# Nanobody replacements against a bacterial nucleotidyl transferase domain

The nanobody covered a hydrophobic, largely helical patch bordered by aspartates on its target, a bacterial polymerase nucleotidyl transferase domain-containing protein. All structures and binding effects described here came from computation, not from laboratory measurement.

Target sequence: MDNYNQIYLAKIKEIILSIIDTKEYKVFLFGSRATKKFKRYSDVDIGLLGNKPVGNAYYKIINKIEESDIPYKVDIVDFALVDEQFKKIALEEIEIWNDPKYS

Starting nanobody: QVQLQESGGGLVQAGGSLRLSCAASGSISPINSMGWYRQAPGKQREFVAISGGSAKFYAGSVKGRFTISRDNAKNTVYLQMNSLEPEDTAVYYCNVYLDGEQYWGQGTQVTVSA

Backbone model:
């Protein structure tokens, strides 16, 4: 296990959860990082899923990540803005970081 | 309103390559999903590839052969199709999901001869 990657993933998680409304939005890792078949420089894809678009919190998250020392490209995807086919495939294998049902 | 215009279709021999383009009018965020579907004669429209943010997903039948990409500055999505097979023959449709609705182009014909 690469502790270096886990430290930065934890920092990304801390940033997002400090900004997003955790009672309204599921937050999860998806894509290559969620399947654990990623390369060292793979993008970090984070999904935000709620009943409404995330709005200004999206930009706050991106700005805070850009101000940080995180060495990966982090893509924040608002799942209100993607179609059902994208959701169906992306949600097959995720790592949950926040679930409003259990938060 | 968003209008989509596909291009790049045509006739190609099996094993060949084509690159489809789809230009969108209007303002589309990089995190809006854009993708490609196809419809062969006598079949229902089926998923081919979709992109949102940096994530890219493919139908199993095209994985490894097709590559989706986007040029967000041009509001354009591409489908690079390699190792084409006769079973890839179809009308290919671009789509984008915006404001809770799906928008479709008119389609471009791809024909792969044996």
């Amino acid at each position: 296990m690469d502790n270096y990657n886990q430290i930065y993933l934890a920092k990304i998680k801390e940033i997002i959860l400090s900004i997003i409304d955790t009672k309204e939005y599921k937050v999860f890792l998806f894509g290559s990082r969620a399947t654990k078949k990623f390369k060292r420089y793979s993008d970090v894809d984070i999904g935000l899923l709620g009943n409404k678009p995330v709005g200004n919190a999206y930009y706050k998250i991106i700005n805070k990540i850009e101000e940080s020392d995180i060495p990966y490209k982090v893509d924040i995807v608002d799942f209100a803005l993607v179609d059902e086919q994208f959701k169906k495939i992306a949600l097959e294998e995720i790592e949950i970081w926040n679930d409003p049902k259990y938060s | 309103q968003v209008q989509l215009q596909e291009s790049g279709g045509g006739l190609v021999q099996a094993g060949g390559s084509l690159r489809l383009s789809c230009a969108a009018s209007g303002s589309i965020s990089p995190i809006n999903s854009m993708g490609w579907y196809r419809q062969a004669p006598g079949k229902q429209r089926e998923f081919v590839a979709i992109s949102g943010g940096s994530a890219k997903f493919y139908a199993g039948s095209v994985k490894g052969r097709f590559t989706i990409s986007r040029d967000n500055a041009k509001n354009t999505v591409y489908l690079q199709m390699n190792s084409l097979e006769p079973e890839d023959t179809a009308v290919y449709y671009c789509n984008v999901y915006l404001d809770g609705e799906q928008y479709w182009g008119q389609g471009t014909q791809v024909t792969v001869s044996a």

Numbering is sequential along each chain and follows no antibody scheme. Initially, CDR1 lay against target Tyr58 and Leu81, CDR2 covered Phe30 and Phe86 and reached Asp45 and Asp75, and CDR3 met Leu81 through Asp83.

## A55L/Y97V

Binder Ala55 rested against target Phe30 and Phe86, and Tyr97 against target Leu81, Val82 and Asp83. With both replaced, computed binding fell sharply. No reliable complex emerged, so contacts could not show which replacement was responsible.

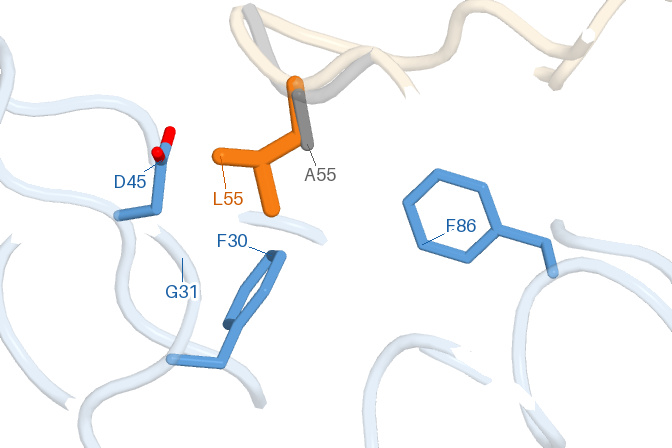
A55L on the earlier pose near Phe30, Asp45 and Phe86, with the old side chain gray, the new one orange and target residues blue. The close-ups each come from a single predicted structure, whose polar contacts are dashed; some don't hold up in repeat predictions, and the text doesn't count them.

## G52A/S54R

In CDR2, Gly52 grazed target Val77 and Phe86, while Ser54 hydrogen-bonded to target Asp45 and Asp75. The variant outperformed the start in silico and was carried forward. Ala52 packed against Phe86, and Arg54 formed a salt bridge with target Asp43 despite nearby Lys73. Added nonpolar contact, a charge suited to the acidic border, or both may have helped.

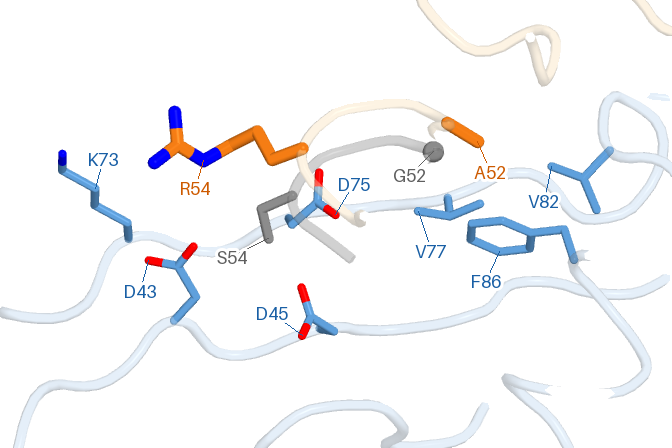
G52A/S54R with target Asp43, Lys73, Asp75 and Phe86.

## N32L/Y97E

Binder Asn32 only brushed target Leu81, whereas Tyr97 covered Leu81 through Asp83. This pair was predicted to weaken binding greatly, and no dependable pose was found. Glutamate may have sacrificed the ring's packing while being repelled by Asp83.

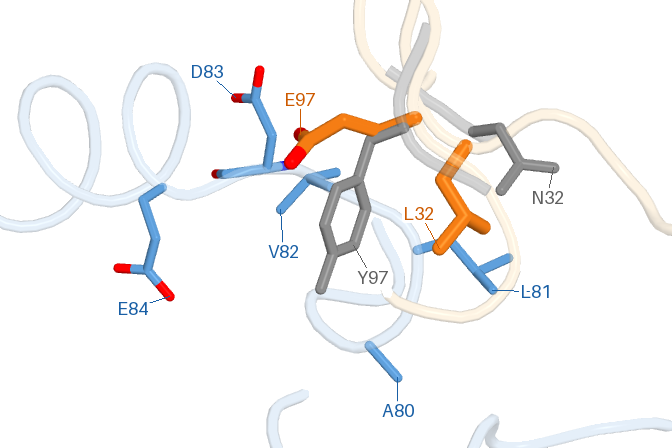
N32L/Y97E on the earlier pose, beside target Leu81, Val82 and Asp83.

## I31Y/S33D

In CDR1, Ile31 touched target Tyr58 and Leu81, and Ser33 hydrogen-bonded to the target backbone at Leu81 and Asp83. The variant underperformed badly in silico and could not be placed with confidence. Aspartate cannot ordinarily donate a hydrogen bond as serine does, and its charge probably suited this acidic neighborhood poorly.

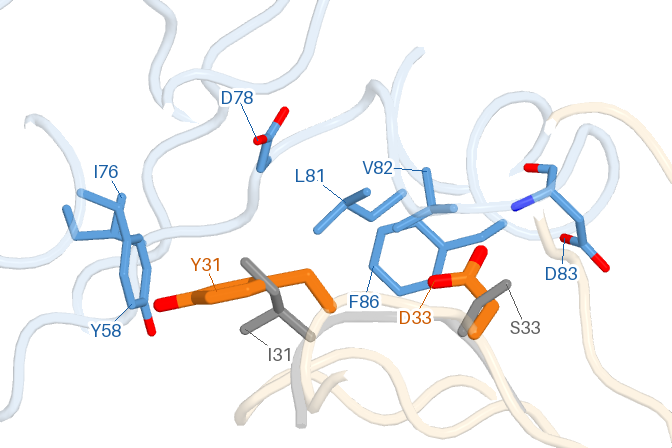
I31Y/S33D on the earlier pose, near target Tyr58, Leu81 and Asp83.

## I31V/I50L

These replacements altered binder Ile31, beside target Tyr58 and Leu81, and Ile50, on target Phe86. Computed binding was essentially unchanged, and neither was kept. Both new residues retained the old partners, and Leu50 added target Gln85, suggesting tolerance for similar aliphatic side chains.

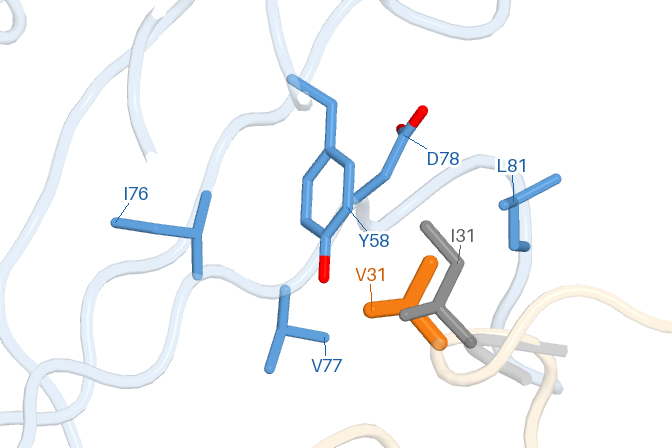
I31V with target Tyr58, Asp78 and Leu81.

## S33G/I50L/A55D

Binder Ser33 held the target backbone, Ile50 touched target Phe86, and Ala55 met both Phe86 and Phe30. The variant was expected to be a much weaker binder and had no trustworthy pose. As Leu50 had been tolerated, the likelier causes were the lost serine hydroxyl or a carboxylate buried against aromatic rings.

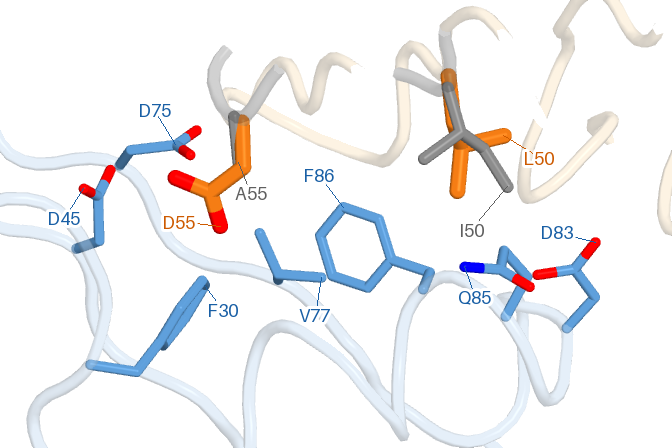
I50L/A55D on the earlier pose, among target Phe30, Asp75 and Phe86.

## N32W/S33T

Binder Asn32 lay at the edge of target Leu81, while Ser33 engaged Leu81 through Asp83. Computed binding went down. Trp32 reached target Tyr58, Val77, Asp78 and Leu81, but the nanobody shifted: Thr33 kept only a hydrogen bond to Leu81, and binder Ile31 and Ala52 lost their packing. The added bulk apparently displaced more useful contacts.

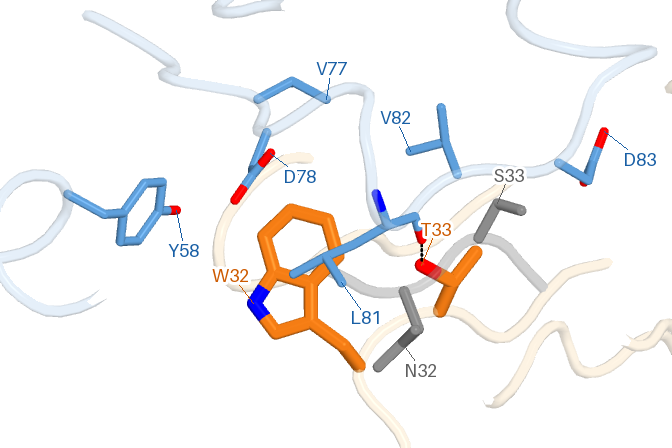
N32W/S33T with target Tyr58, Val77, Asp78 and Leu81.

## I31F/S33A/N95H

Binder Ile31 and Ser33 both contacted target Leu81, and Asn95 in CDR3 skimmed target Asp83. Replacing all three sent computed binding far down, leaving the pose uncertain. Loss of the serine hydroxyl was again a plausible cause, though the two new rings could also have interfered.

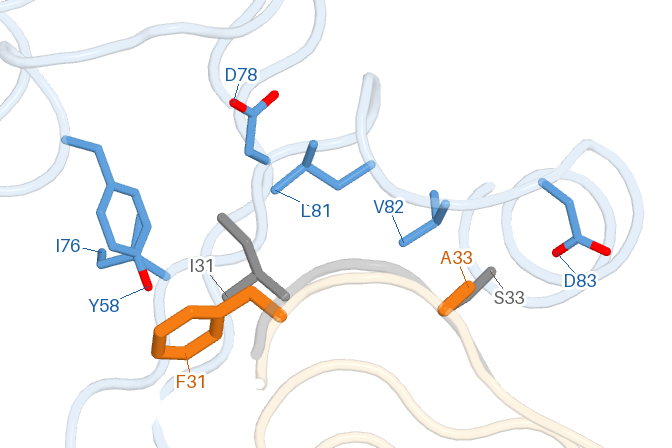
I31F/S33A with target Tyr58, Leu81 and Asp83.

## S29T/I31R/E101T

Binder Ser29 and Glu101 had no persistent target partners, while Ile31 leaned on target Tyr58 and Leu81. The combination was predicted to strengthen binding greatly and became the best design so far. Arg31 preserved the packing and added a salt bridge to target Asp78. That was the most visible explanation, although removing Glu101's negative charge may also have helped against an acidic surface.

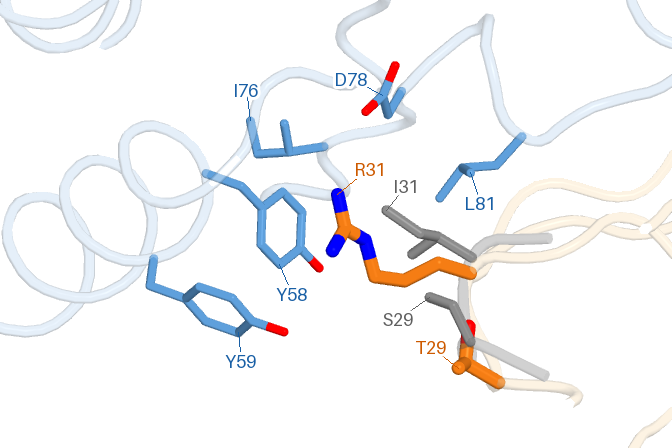
S29T/I31R with target Tyr58, Asp78 and Leu81.

## R54Y/F57I

Binder Arg54 engaged target Asp43 and Asp75, and Phe57 sat among target Phe30, Phe86, Ile89 and Ala90. The variant underperformed in silico. Ile57 kept the same partners, but Tyr54 found no lasting contact, pointing to the lost arginine interactions as a likely cost.

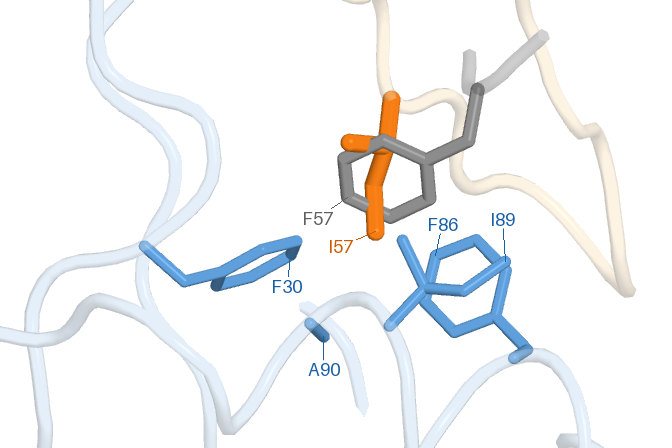
F57I with target Phe30, Phe86, Ile89 and Ala90.

## A55I/N95S

Binder Ala55 touched target Phe30 and Phe86 and bonded through its backbone to Asp75, while Asn95 scarcely reached target Asp83. Computed binding went up, and both replacements were retained. Ile55 spread across target Phe30, Asp45, Asp75, Val77 and Phe86, whereas Ser95 made no stable contact. Binder Arg54 gained a salt bridge to Asp75 as both backbone bonds to that aspartate disappeared. Fuller packing may have contributed, but neither replacement was tried alone.

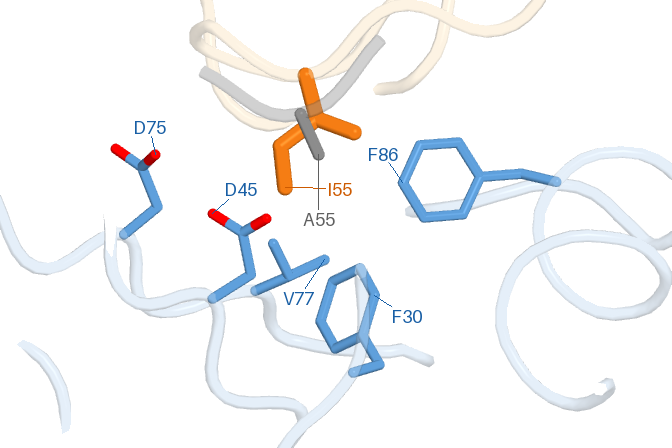
A55I with target Phe30, Asp45, Asp75, Val77 and Phe86.

## A52P/F57V

Binder Ala52 and Phe57 shared target Phe86, with Phe57 extending to Ile89 and Ala90. A much weaker binder was predicted. Pro52 added target Val82, but Val57 lost Ala90, and binder Ser33 lost its bond to target Asp83. Valine may have been too small, or proline may have distorted the loop.

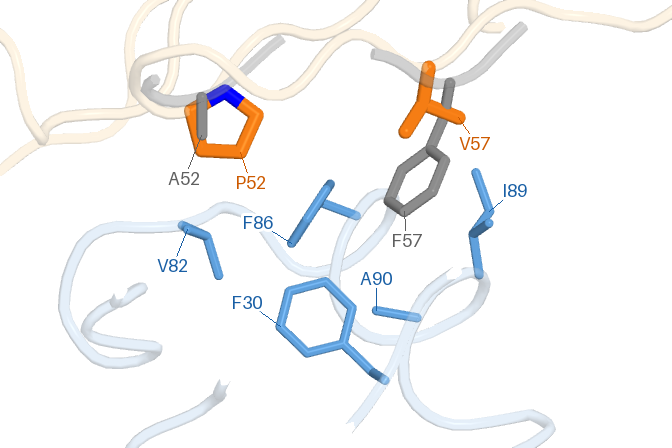
A52P/F57V with target Val82, Phe86, Ile89 and Ala90.

## R31D/A52M

Binder Arg31 paired with target Asp78, and Ala52 nestled against target Phe86. Computed binding dropped steeply. Met52 reached target Val82 and Phe86 in a shifted pose, but Asp31 hardly met the target, and binder Ser33 lost its bonds to the target backbone. Charge repulsion and crowding could each have caused the shift.

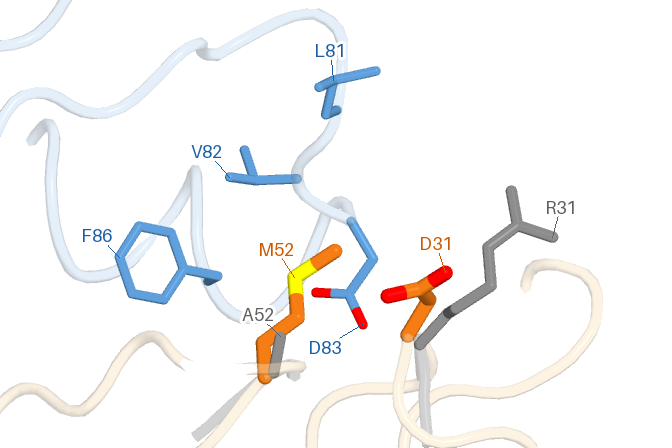
R31D/A52M near target Leu81, Val82, Asp83 and Phe86, with the old binder laid onto the new pose.

## R31E/I50E

Glutamates replaced binder Arg31, the partner of target Asp78, and Ile50, which lay on target Phe86. The variant underperformed severely in silico, with no convincing pose. One carboxylate would probably have faced a like charge and the other a nonpolar ring.

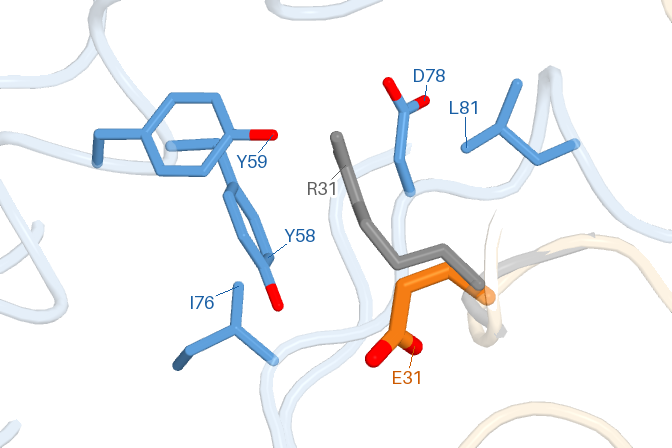
R31E on the earlier pose, near target Tyr58, Asp78 and Leu81.

## R31Y/I55T/Y97V

Binder Arg31 spanned target Tyr58, Asp78 and Leu81, Ile55 covered the patch around target Phe30, and Tyr97 lay along target Leu81 through Asp83. Predicted binding weakened greatly. In the altered pose, Val97 kept its partners, but Tyr31 touched only Tyr58 and Thr55 only target Phe86. The missing salt bridge and thinner packing may both have mattered.

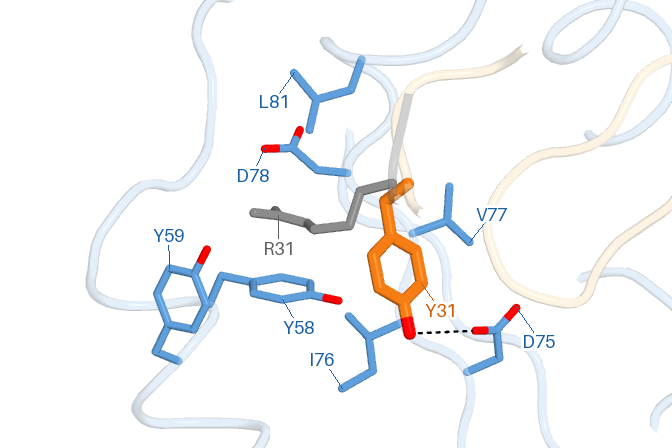
R31Y with target Tyr58, Asp78 and Leu81.

## I55A/F57N

Together, binder Ile55 and Phe57 covered a hydrophobic surface including target Phe30, Val77, Phe86, Ile89 and Ala90. This variant was expected to bind far more weakly. Ala55 retained only Phe86, and Asn57 lost Ala90. A small polar amide was probably a poor substitute for the ring.

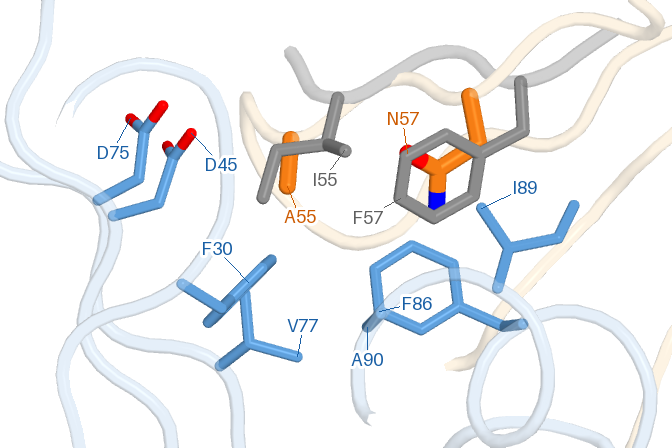
I55A/F57N with target Phe30, Val77, Phe86, Ile89 and Ala90.

## T29F/I55A/Q102N

Binder Thr29 had no regular partner, Ile55 lay against target Phe30 and its neighbors, and Gln102 hydrogen-bonded to target Asp83. Computed binding held about level, so the best design so far stayed. Phe29 remained unengaged, Asn102 kept the hydrogen bond, and binder Arg54 and Ala55 regained backbone bonds to target Asp75. Those bonds may have offset the lost packing, which suggested that F57N was the larger problem in the preceding variant.

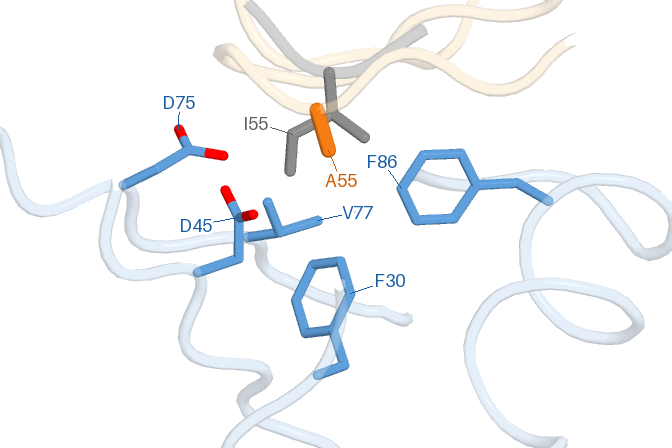
I55A with target Phe30, Asp75 and Phe86.

## S33D/I50K/I55F

Binder Ser33 bonded to the target backbone, while Ile50 and Ile55 both touched target Phe86. The replacements were predicted to weaken binding drastically, and no pose was reliable. Two charges and a larger ring may have been more than this closely packed region could accommodate.

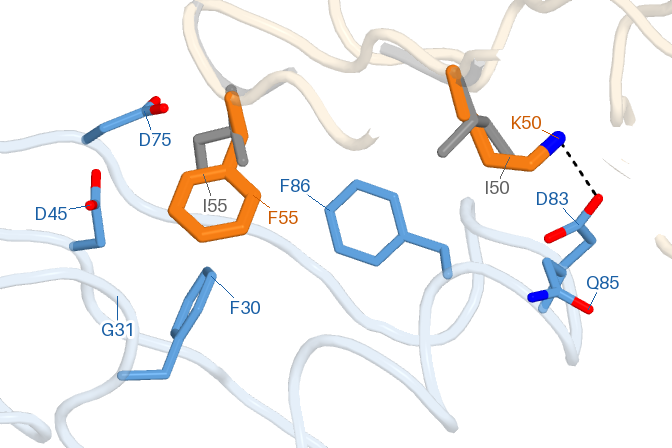
I50K/I55F on the earlier pose, among target Phe30, Asp83 and Phe86.

## N32S/F57Y/Y97R

Binder Asn32 grazed target Leu81, Phe57 met target Phe86, Ile89 and Ala90, and Tyr97 covered target Leu81 through Asp83. Computed binding fell a long way. Ser32 and Tyr57 kept their predecessors' partners, but Arg97 lost Leu81 and formed no salt bridge with Asp83. These modest contact changes did not fully explain so large a drop.

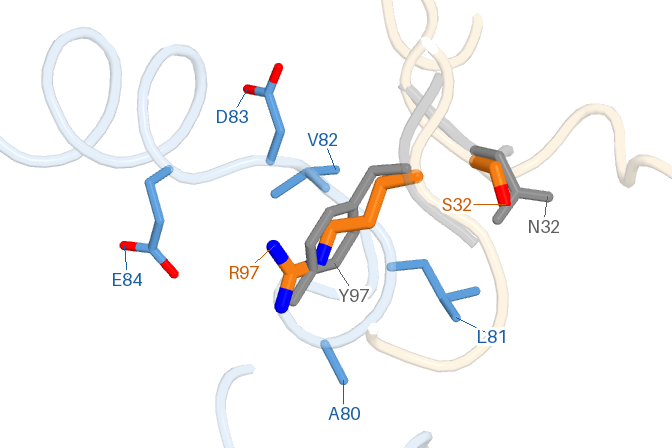
N32S/Y97R with target Leu81, Val82 and Asp83.

## S29T/I31R/G52A/S54R/A55I/N95S/E101T

The best design overall carried these replacements. Its interface was confidently modelled, and it was expected to be a much stronger binder than the start.

Final nanobody: QVQLQESGGGLVQAGGSLRLSCAASGSITPRNSMGWYRQAPGKQREFVAISAGRIKFYAGSVKGRFTISRDNAKNTVYLQMNSLEPEDTAVYYCSVYLDGTQYWGQGTQVTVSA

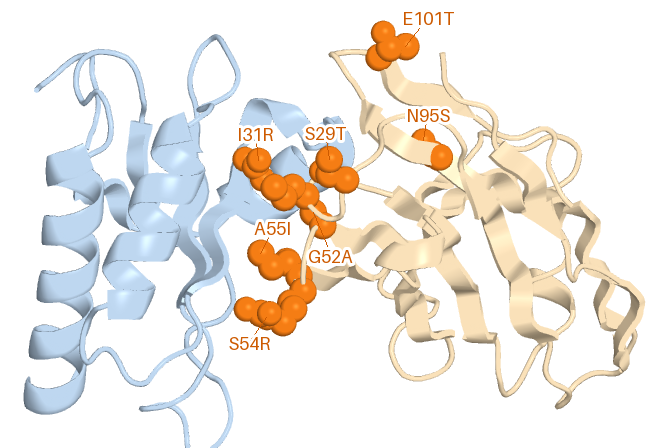
The final complex, with the target pale blue, the binder pale orange and side chains differing from the start as orange spheres.

The predictions favored a hydrophobic center flanked by positive charges. Around target Phe86, that meant an aliphatic residue at binder position 50, a small alanine at 52, isoleucine or alanine at 55, and phenylalanine at 57. At the acidic border, binder Arg31 paired with target Asp78, and binder Arg54 with target Asp43 or Asp75. Along target Leu81 through Asp83, the favored designs kept Ser33 for hydrogen bonding and Tyr97 for packing, supported by an amide at binder position 102. Framework Tyr37 and Phe47 completed the interface around target Gln85.

Because replacements always came in groups, these preferences remained inferences. The predictions disfavored variants that put acidic residues into the interface, replaced Ser33 or Tyr97, enlarged position 32, or made position 57 smaller or more polar.